# Reading a nanobody interface one edit at a time

Target, an Ig-like domain-containing protein: MAKTAKQRKRSMAGFVGANGGTPLAPENSAAPEVTGTAQVGEELTASAGTWTGRPAPSLSYQWNRDGEPISGATANTYEPIEDDVGSPLTVTVTAANWSGTAAETSDPTANVAAAA

Starting binder, a nanobody: DVQLVESGGGLVNPGGSLRLSCAASGRTISNHIMGWFRQAPGKEREFVVAITLSGKTSDAVSLEGRFTISRDNAKNTVYLQINSLRPEDTAVYYCASAKLRGFDPNKDESDYDYWGQGTLVTVSS

Predicted complex (target, then binder):
Amino acid sequence: MAKTAKQRKRSMAGFVGANGGTPLAPENSAAPEVTGTAQVGEELTASAGTWTGRPAPSLSYQWNRDGEPISGATANTYEPIEDDVGSPLTVTVTAANWSGTAAETSDPTANVAAAA
Amino acid sequence: DVQLVESGGGLVNPGGSLRLSCAASGRTISNHIMGWFRQAPGKEREFVVAITLSGKTSDAVSLEGRFTISRDNAKNTVYLQINSLRPEDTAVYYCASAKLRGFDPNKDESDYDYWGQGTLVTVSS
């Protein structure tokens, strides 16, 4: 899944923006952050970080367990499950516009704790 | 961006050991999966080992346990311990890092975002 997202970023090169002005590929100026308690049953929230780009890029999310994508975990929130226990979590935010894509990954959480 | 610089390569006798280092700068590698690849003369670059954020490791088809990766996030450095060296281990060894990892095993170069320039290991025949 992650390979496919990286491989798609080239398809948008060369367009001039519909709003005029110079198209600018997305760039990150502040990394995504995870907030909440890394514990089974406790919801985590991803901030998207700060992104530039013209036109303003669309953002998508991918939660990762120990650096590996968690299948289907693509919302800006995530509730850890038992399989996460003992692993740190990160979120990768991908920014895309028709000039390109860029991605940035949060710092890791603490290792997920079991349910209380 | 991350800059990776490998060191520790050299000439060794068969059966010897080497420890390679990969110093990262620019950004912390604490949120990166780290890996080692190698490229023998005349061959394609191939996956050797990788280590996750939590320290879990995986290796390519090496069933012998001769290659051990470790990481020291405080020093922003990754290591490769190579034991029982053989002439076929002669290669340029590359350190690589990934913010995202691909679908299935850590063998695919396209899963890694940043690469070092490599360090040469030569095992005398």

The nanobody sits on a patch of the target made from strand residues Asn64, Thr90, Thr92, Glu104 and Thr105 and from loop residues Asp66 to Pro69, Gly86 to Pro88, Ser106 and Pro108. Asp66, Glu68 and Glu104 make much of it acidic.

All three binder loops take part. In CDR1, Arg27 forms a salt bridge with target Glu104, the Asn31 side chain hydrogen-bonds to the backbone of Thr105 and Ser106, and Ile33 packs on Gly67. In CDR2, Thr52, Leu53 and Ser54 gather around Asp66. In CDR3, Lys99 pairs with Glu104, Leu100 packs on Thr92, Arg101 lies against Glu68, and Asp111 rests on Lys3.

Every structure and every change in binding described here was computed by a model; none was measured. Residues are numbered sequentially along each chain, not by an antibody scheme. Each candidate is compared with the template, the best design so far.

## 1. Arg101 to Asp

What happens when p.Arg101Asp reverses the charge of a CDR3 side chain? The edit is predicted to be deleterious, and the template stays as it was. Arg101 packs on target Glu68; with Asp101, the model finds no pose it trusts. A likely reason is repulsion between two negative charges.

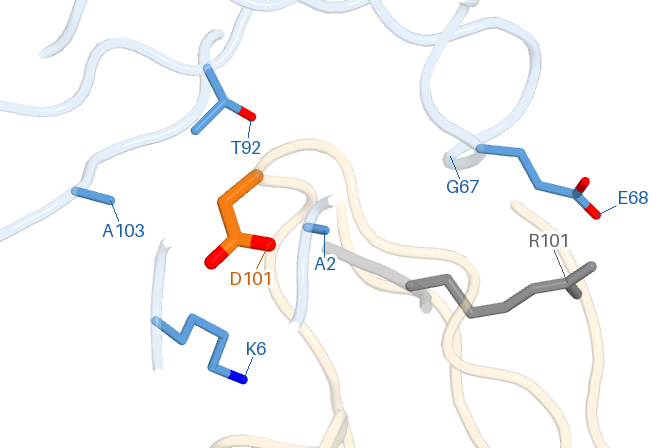
p.Arg101Asp laid onto the earlier pose, with the old side chain in gray, the new one in orange and target residues, including Glu68 and Thr92, in blue. Only one of the repeated predictions is pictured each time, with dashes for its possible hydrogen bonds; the text goes by what most predictions agree on, which may be fewer bonds.

## 2. Ser54 to Tyr, Leu100 to Ser, Gly102 to Tyr

Can two new tyrosines and a serine reshape CDR2 and CDR3 together, through p.Ser54Tyr, p.Leu100Ser and p.Gly102Tyr? This candidate is predicted to bind worse than the template, which is kept. Ser54 hydrogen-bonds to target Asp66 through both backbone and side chain, Leu100 packs on Thr92, and Gly102 only grazes Lys3. None of the replacements has a reliable modelled position. Tyr54 is far bulkier than the serine it replaces, which may matter, but the three effects cannot be separated.

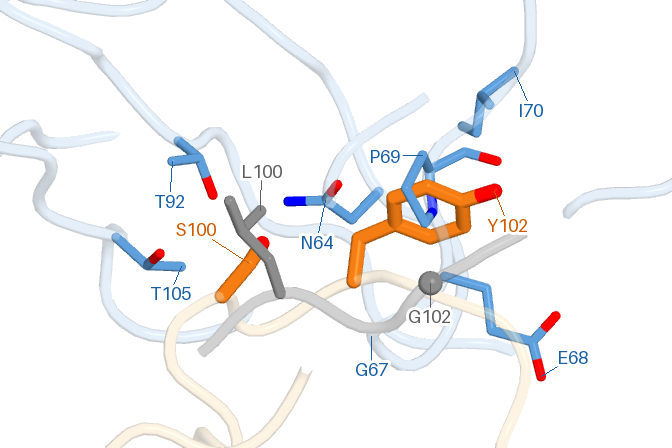
p.Leu100Ser and p.Gly102Tyr laid onto the earlier pose, near target Thr92, Glu68 and Pro69.

## 3. Leu53 to Phe

Would an aromatic ring serve CDR2 better than a leucine, as in p.Leu53Phe? By the model, the candidate is less likely to bind, so Leu53 remains. Leu53 packs on target Asp66 and hydrogen-bonds to it through its backbone. Phe53 could in principle keep that backbone bond, but its pose is too uncertain to say. The wider, rigid ring may simply fit poorly.

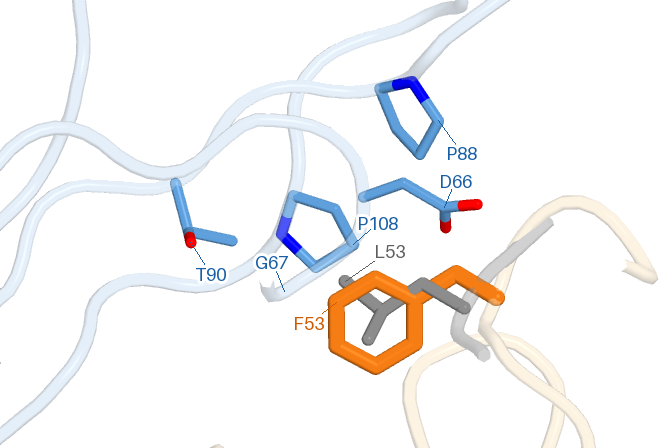
p.Leu53Phe near target Asp66, Gly67 and Pro88.

## 4. His32 to Lys

Does p.His32Lys matter at a CDR1 position with no steady target contact? It is predicted to improve binding, and Lys32 joins the template. The contacts do not explain why. Lys32 touches nothing steadily either, the whole pose shifts, and Lys99 loses both its salt bridge with target Glu104 and its hydrogen bond to the Ala103 backbone. A general pull between the added positive charge and the acidic site is possible, but unproven.

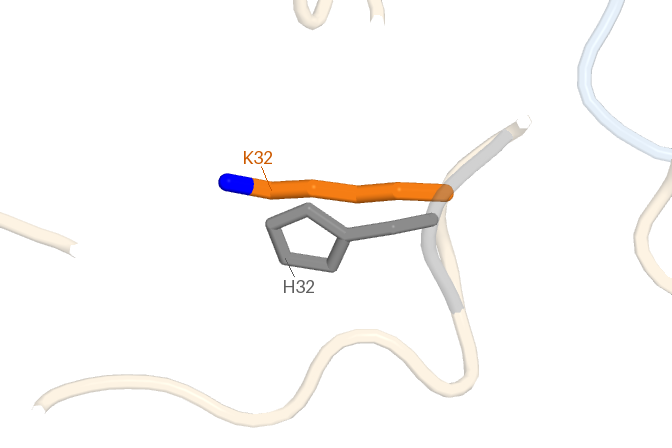
p.His32Lys in CDR1, with no target residue close enough to be drawn.

## 5. Thr52 to Arg

Can p.Thr52Arg exchange a small polar contact for a charged one? The edit is predicted to be neutral, and the template keeps Thr52. Thr52 hydrogen-bonds to target Asp66 and packs on it. Arg52 gives up that hydrogen bond but still packs on Asp66, and it adds packing and a salt bridge with Glu68. The gain and the loss may roughly cancel.

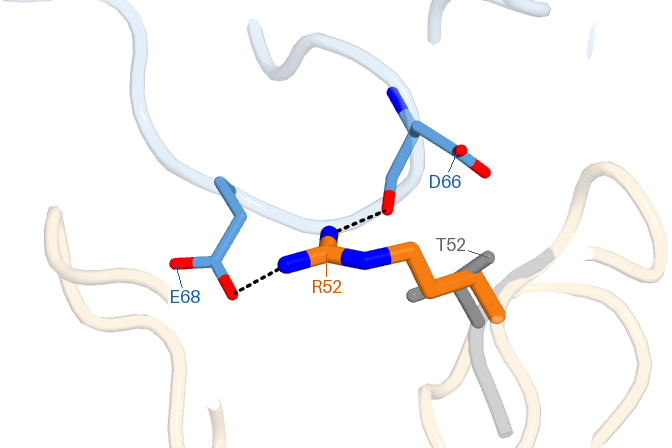
p.Thr52Arg between target Asp66 and Glu68.

## 6. Ala98 to Leu, Lys99 to Arg, Leu100 to Pro

What if the start of CDR3 is rewritten with p.Ala98Leu, p.Lys99Arg and p.Leu100Pro? The trio is predicted to be beneficial, and all three edits enter the template. Positions 98 and 99 have no steady target contact before or after. Leu100 packs on target Ala103, while Pro100 makes only light contact with Thr92, Ala103 and Thr105. The contacts therefore do not account for the gain. Proline's rigidity could help hold the loop in shape, but no candidate isolates it.

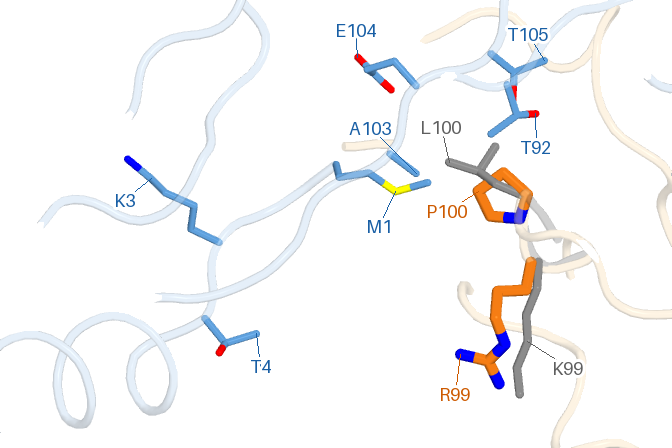
p.Lys99Arg and p.Leu100Pro near target Thr92, Ala103 and Thr105.

## 7. Ile33 to Val

How much does one methylene count for in CDR1, where p.Ile33Val trims the side chain? The edit is predicted to impair binding, and Ile33 stays. In the current template Ile33 packs on both target Gly67 and Glu68; Val33 keeps only Gly67. The shorter side chain probably covers less of the loop.

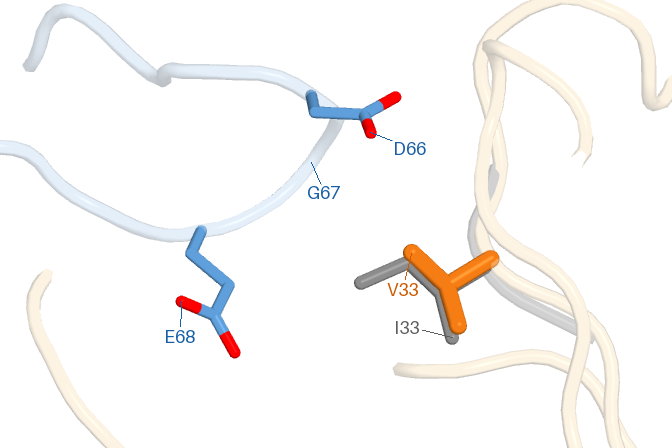
p.Ile33Val beside target Gly67 and Glu68.

## 8. Ile33 to Phe

If the same position is made larger instead, does p.Ile33Phe fill the space? This candidate is predicted to be strongly damaging, and the template is unchanged. The packing of Ile33 on target Gly67 and Glu68 gives way to a Phe33 that the model cannot place with confidence. The ring is probably too large for this spot.

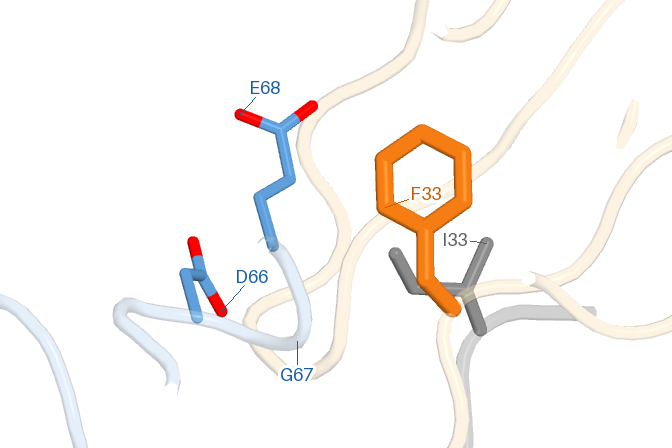
p.Ile33Phe beside target Asp66, Gly67 and Glu68.

## 9. Asn31 to Trp, Pro100 to Val, Phe103 to Ile

Can p.Asn31Trp, p.Pro100Val and p.Phe103Ile together make a more hydrophobic interface? The model expects much worse binding, and none of the three is kept. Asn31's side chain hydrogen-bonds to the backbone of target Thr105 and Ser106, while Pro100 and Phe103 make only light contacts, the latter with Pro69. All three replacements lack a dependable pose. Exchanging a compact amide for a large, mostly nonpolar side chain may cost those hydrogen bonds, though the blame cannot be assigned.

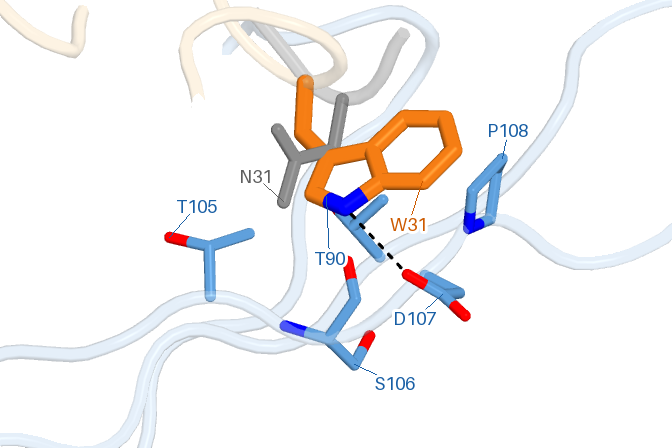
p.Asn31Trp near target Thr105, Ser106 and Pro108.

## 10. Arg101 to Thr

Position 101 again: what does p.Arg101Thr do, with a small, neutral side chain in place of the arginine? It is predicted to be advantageous, and Thr101 enters the template. In the current pose Arg101 only brushes target Thr94, and Thr101 only brushes Ala103. So little contact on either side leaves the improvement unexplained, although it does suggest that a positive charge is not needed here.

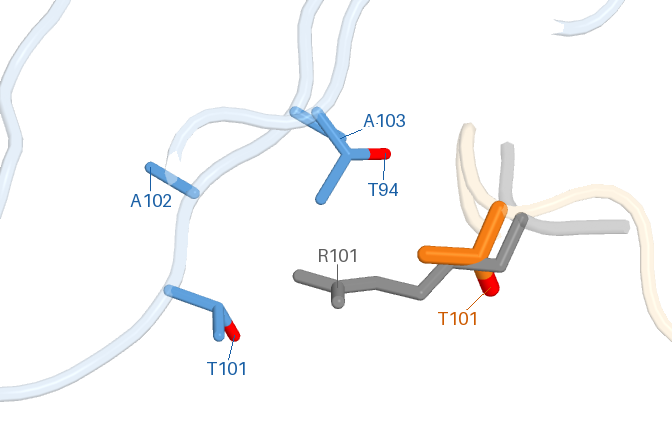
p.Arg101Thr near target Thr94 and Ala103.

## 11. Ser30 to Ala, Pro100 to Thr, Phe103 to Glu

Does more polarity in CDR3, from p.Pro100Thr and p.Phe103Glu, work alongside p.Ser30Ala in CDR1? This candidate is predicted to bind worse, and the template holds. Ala30 keeps Ser30's slight contact with target Pro108. Pro100 packs on Ala103 and makes a backbone hydrogen bond to Thr92; Thr100 has a side-chain hydrogen bond to Thr92 instead. Phe103's light touch on Pro69 disappears with Glu103, even as Asn31 gains packing on Thr105. A new negative charge near Glu68 may contribute.

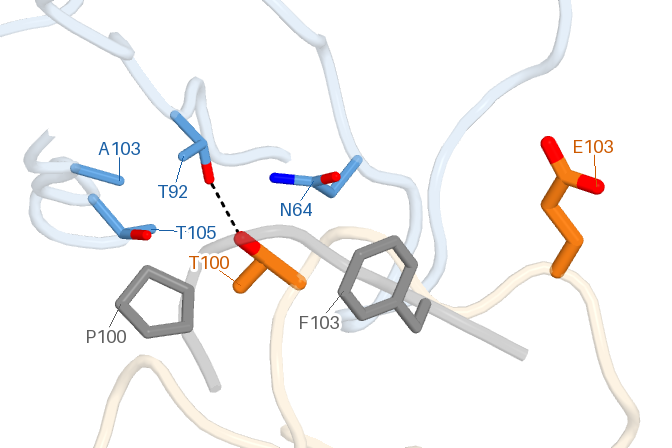
p.Pro100Thr and p.Phe103Glu near target Thr92, Ala103 and Thr105.

## 12. Leu53 to Trp

Could a still larger aromatic, p.Leu53Trp, cover more of the target from CDR2? The edit is predicted to be severely deleterious, so Leu53 remains. Leu53 now packs on target Asp66 and Pro88 and keeps its backbone hydrogen bond to Asp66. Trp53 has no trustworthy pose. As with phenylalanine, size is the likely problem.

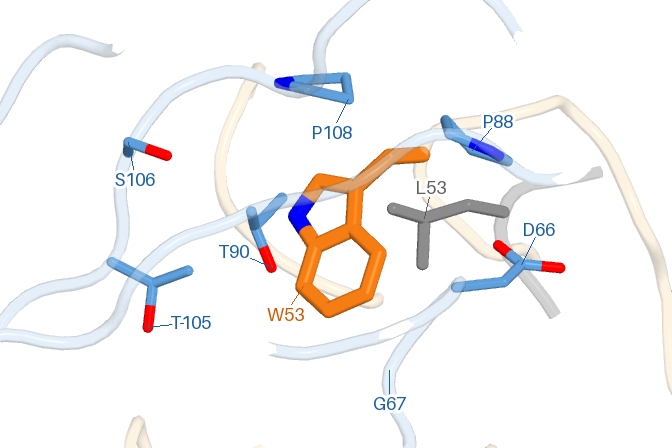
p.Leu53Trp near target Asp66, Pro88 and Pro108.

## 13. Ile33 to Ser, Gly102 to Asp, Asn106 to His

What do three scattered changes do together: p.Ile33Ser, p.Gly102Asp and p.Asn106His? Binding is predicted to be much worse, and the template is retained. Asp102 and His106 repeat the faint contacts of the residues they replace, with target Pro69 and Glu68. Ser33, however, swaps packing on Gly67 for a faint touch on Asp66, and Pro100 stops packing on Ala103. Serine's small, polar side chain offers little to pack with, but its share of the loss is not isolated.

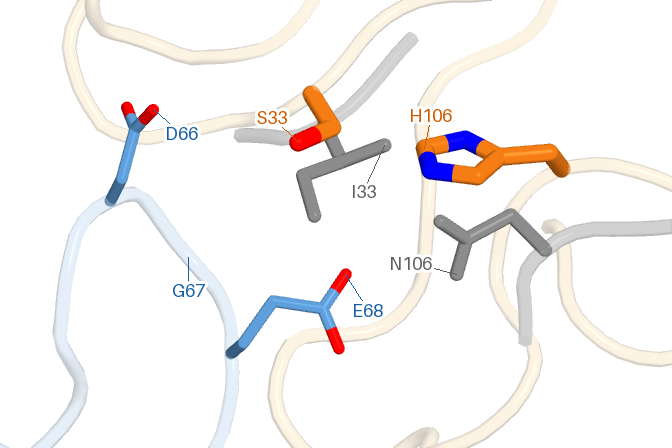
p.Ile33Ser and p.Asn106His near target Asp66, Gly67 and Glu68.

## 14. Asn31 to Gln, Ile33 to Leu, Pro100 to Thr

Are close chemical relatives interchangeable, as p.Asn31Gln and p.Ile33Leu would test, here combined with p.Pro100Thr? The combination is far less likely to bind, by the model, and the template stands. Gln31 packs on target Thr105 but loses Asn31's hydrogen bonds to the Thr105 and Ser106 backbone. Leu33 packs on Gly67 and also reaches Glu68, while Thr100 packs on Thr92 without Pro100's backbone hydrogen bond. The pose shifts too. Glutamine's extra length may misplace its amide, but three edits are entangled here.

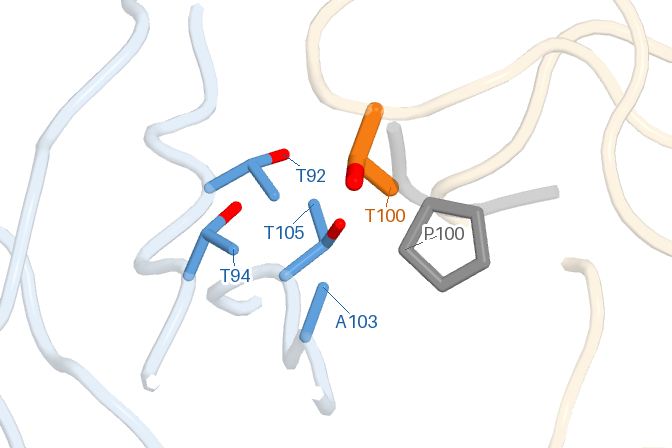
p.Pro100Thr near target Thr92, Ala103 and Thr105.

## 15. Ile33 to Thr

Can position 33 accept a branched side chain that carries a hydroxyl, as in p.Ile33Thr? The edit is predicted to be damaging, and Ile33 is kept. Its packing on target Gly67 becomes a faint touch on Asp66. Leu53 also stops packing on Asp66, though Ser54 gains packing on Pro88. The added polarity probably suits this packing position poorly.

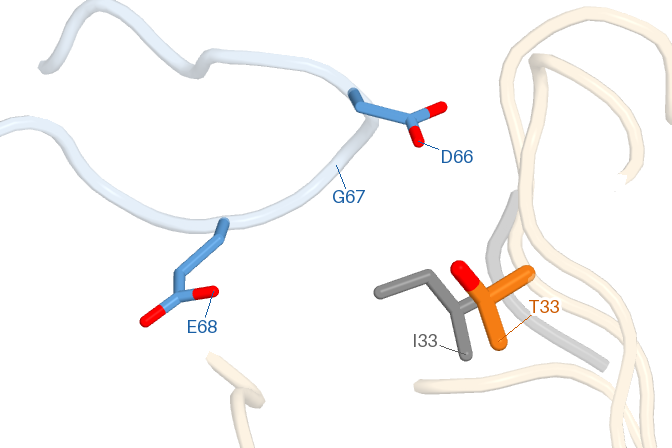
p.Ile33Thr beside target Asp66, Gly67 and Glu68.

## 16. Thr52 to Asp

What if Thr52, which faces an acidic residue, becomes acidic itself through p.Thr52Asp? The model predicts a large loss of binding, and Thr52 stays. Thr52 packs on target Asp66 and hydrogen-bonds to it, whereas Asp52 has no confident placement. Two negative charges side by side would be expected to repel.

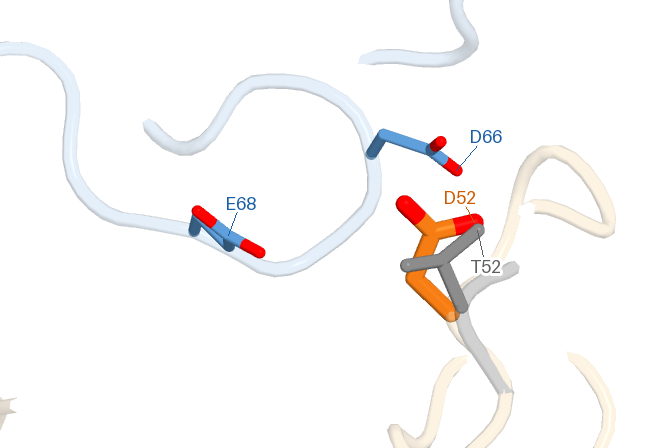
p.Thr52Asp laid onto the earlier pose, near target Asp66 and Glu68.

## 17. Ser30 to Arg, Pro100 to Lys, Thr101 to Lys

Does an acidic site welcome extra positive charge from p.Ser30Arg, p.Pro100Lys and p.Thr101Lys? This candidate is predicted to be highly deleterious, and none of its edits is carried forward. Arg30 does gain a salt bridge with target Asp107. Lys100, though, only skims Pro69, losing Pro100's backbone hydrogen bond to Thr92 and its packing on Ala103, and Lys101 has no steady contact. The new salt bridge apparently does not make up for the rest.

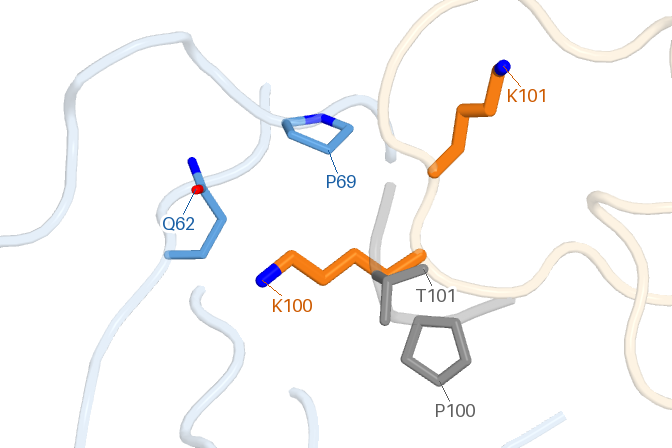
p.Pro100Lys and p.Thr101Lys near target Gln62 and Pro69, with the old binder laid onto the new pose.

## 18. Ile33 to Val, Asp104 to Ile, Pro105 to Arg

Does p.Ile33Val behave differently when p.Asp104Ile and p.Pro105Arg come with it? The candidate is predicted to bind better, and all three edits join the template. Val33 still packs on target Gly67. Asp104 and Pro105 had no steady contact; Ile104 packs on Glu68 and hydrogen-bonds to it through its backbone, while Arg105 touches it lightly. Pro100's packing moves from Ala103 to Thr92. Removing a negative charge near Glu68 may help, though the three contributions remain unseparated.

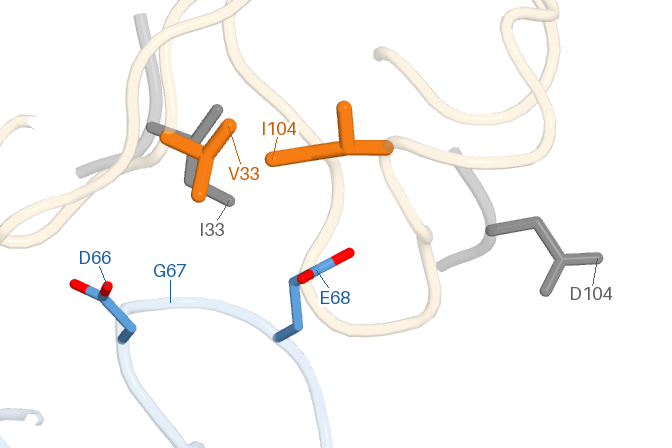
p.Ile33Val and p.Asp104Ile near target Gly67 and Glu68.

## The final design

This last candidate is the overall best, and it is predicted to bind far better than the starting nanobody.

Final binder: DVQLVESGGGLVNPGGSLRLSCAASGRTISNKVMGWFRQAPGKEREFVVAITLSGKTSDAVSLEGRFTISRDNAKNTVYLQINSLRPEDTAVYYCASLRPTGFIRNKDESDYDYWGQGTLVTVSS

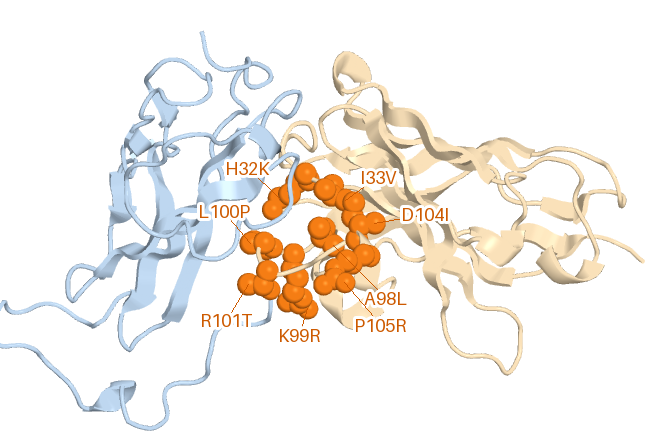
The whole final complex, with the target in pale blue, the binder in pale orange and the side chains that differ from the start as orange spheres.

## What this target wants from a binder

The predictions favor a binder that surrounds Asp66 with CDR2. Thr52 suits this role and Arg52 is tolerated, but Asp52 is strongly disfavored. Leucine is preferred at 53, where both Phe and Trp do worse. Ser54 bonds to Asp66 through backbone and side chain; its only replacement, Tyr, failed in a group.

In CDR1, position 33 favors a modest, branched, nonpolar side chain. Phe and Thr are predicted to hurt, while Val does worse alone yet belongs to the best combination. Asn31 is worth keeping for its backbone hydrogen bonds, although its replacements were only tried alongside other edits. Arg27's salt bridge with Glu104 persists in the final model but was never tested.

In CDR3, Pro100 packs on Thr92, Phe103 on Glu68 and Pro69, and Ile104 on Glu68. Replacing Pro100 or Phe103 coincided with losses, always in combinations. Position 101 favors Thr over Arg and disfavors Asp.

Above all, avoid placing acidic side chains against Asp66 or Glu68, and avoid oversized rings at 33 and 53. Positive charge is no cure-all: it seems to help at 32, is neutral at 52, and appears in a failed group at 30, 100 and 101. The gains at 32 and 101, and in the group at 98 to 100, are a reminder that visible contacts do not explain every prediction.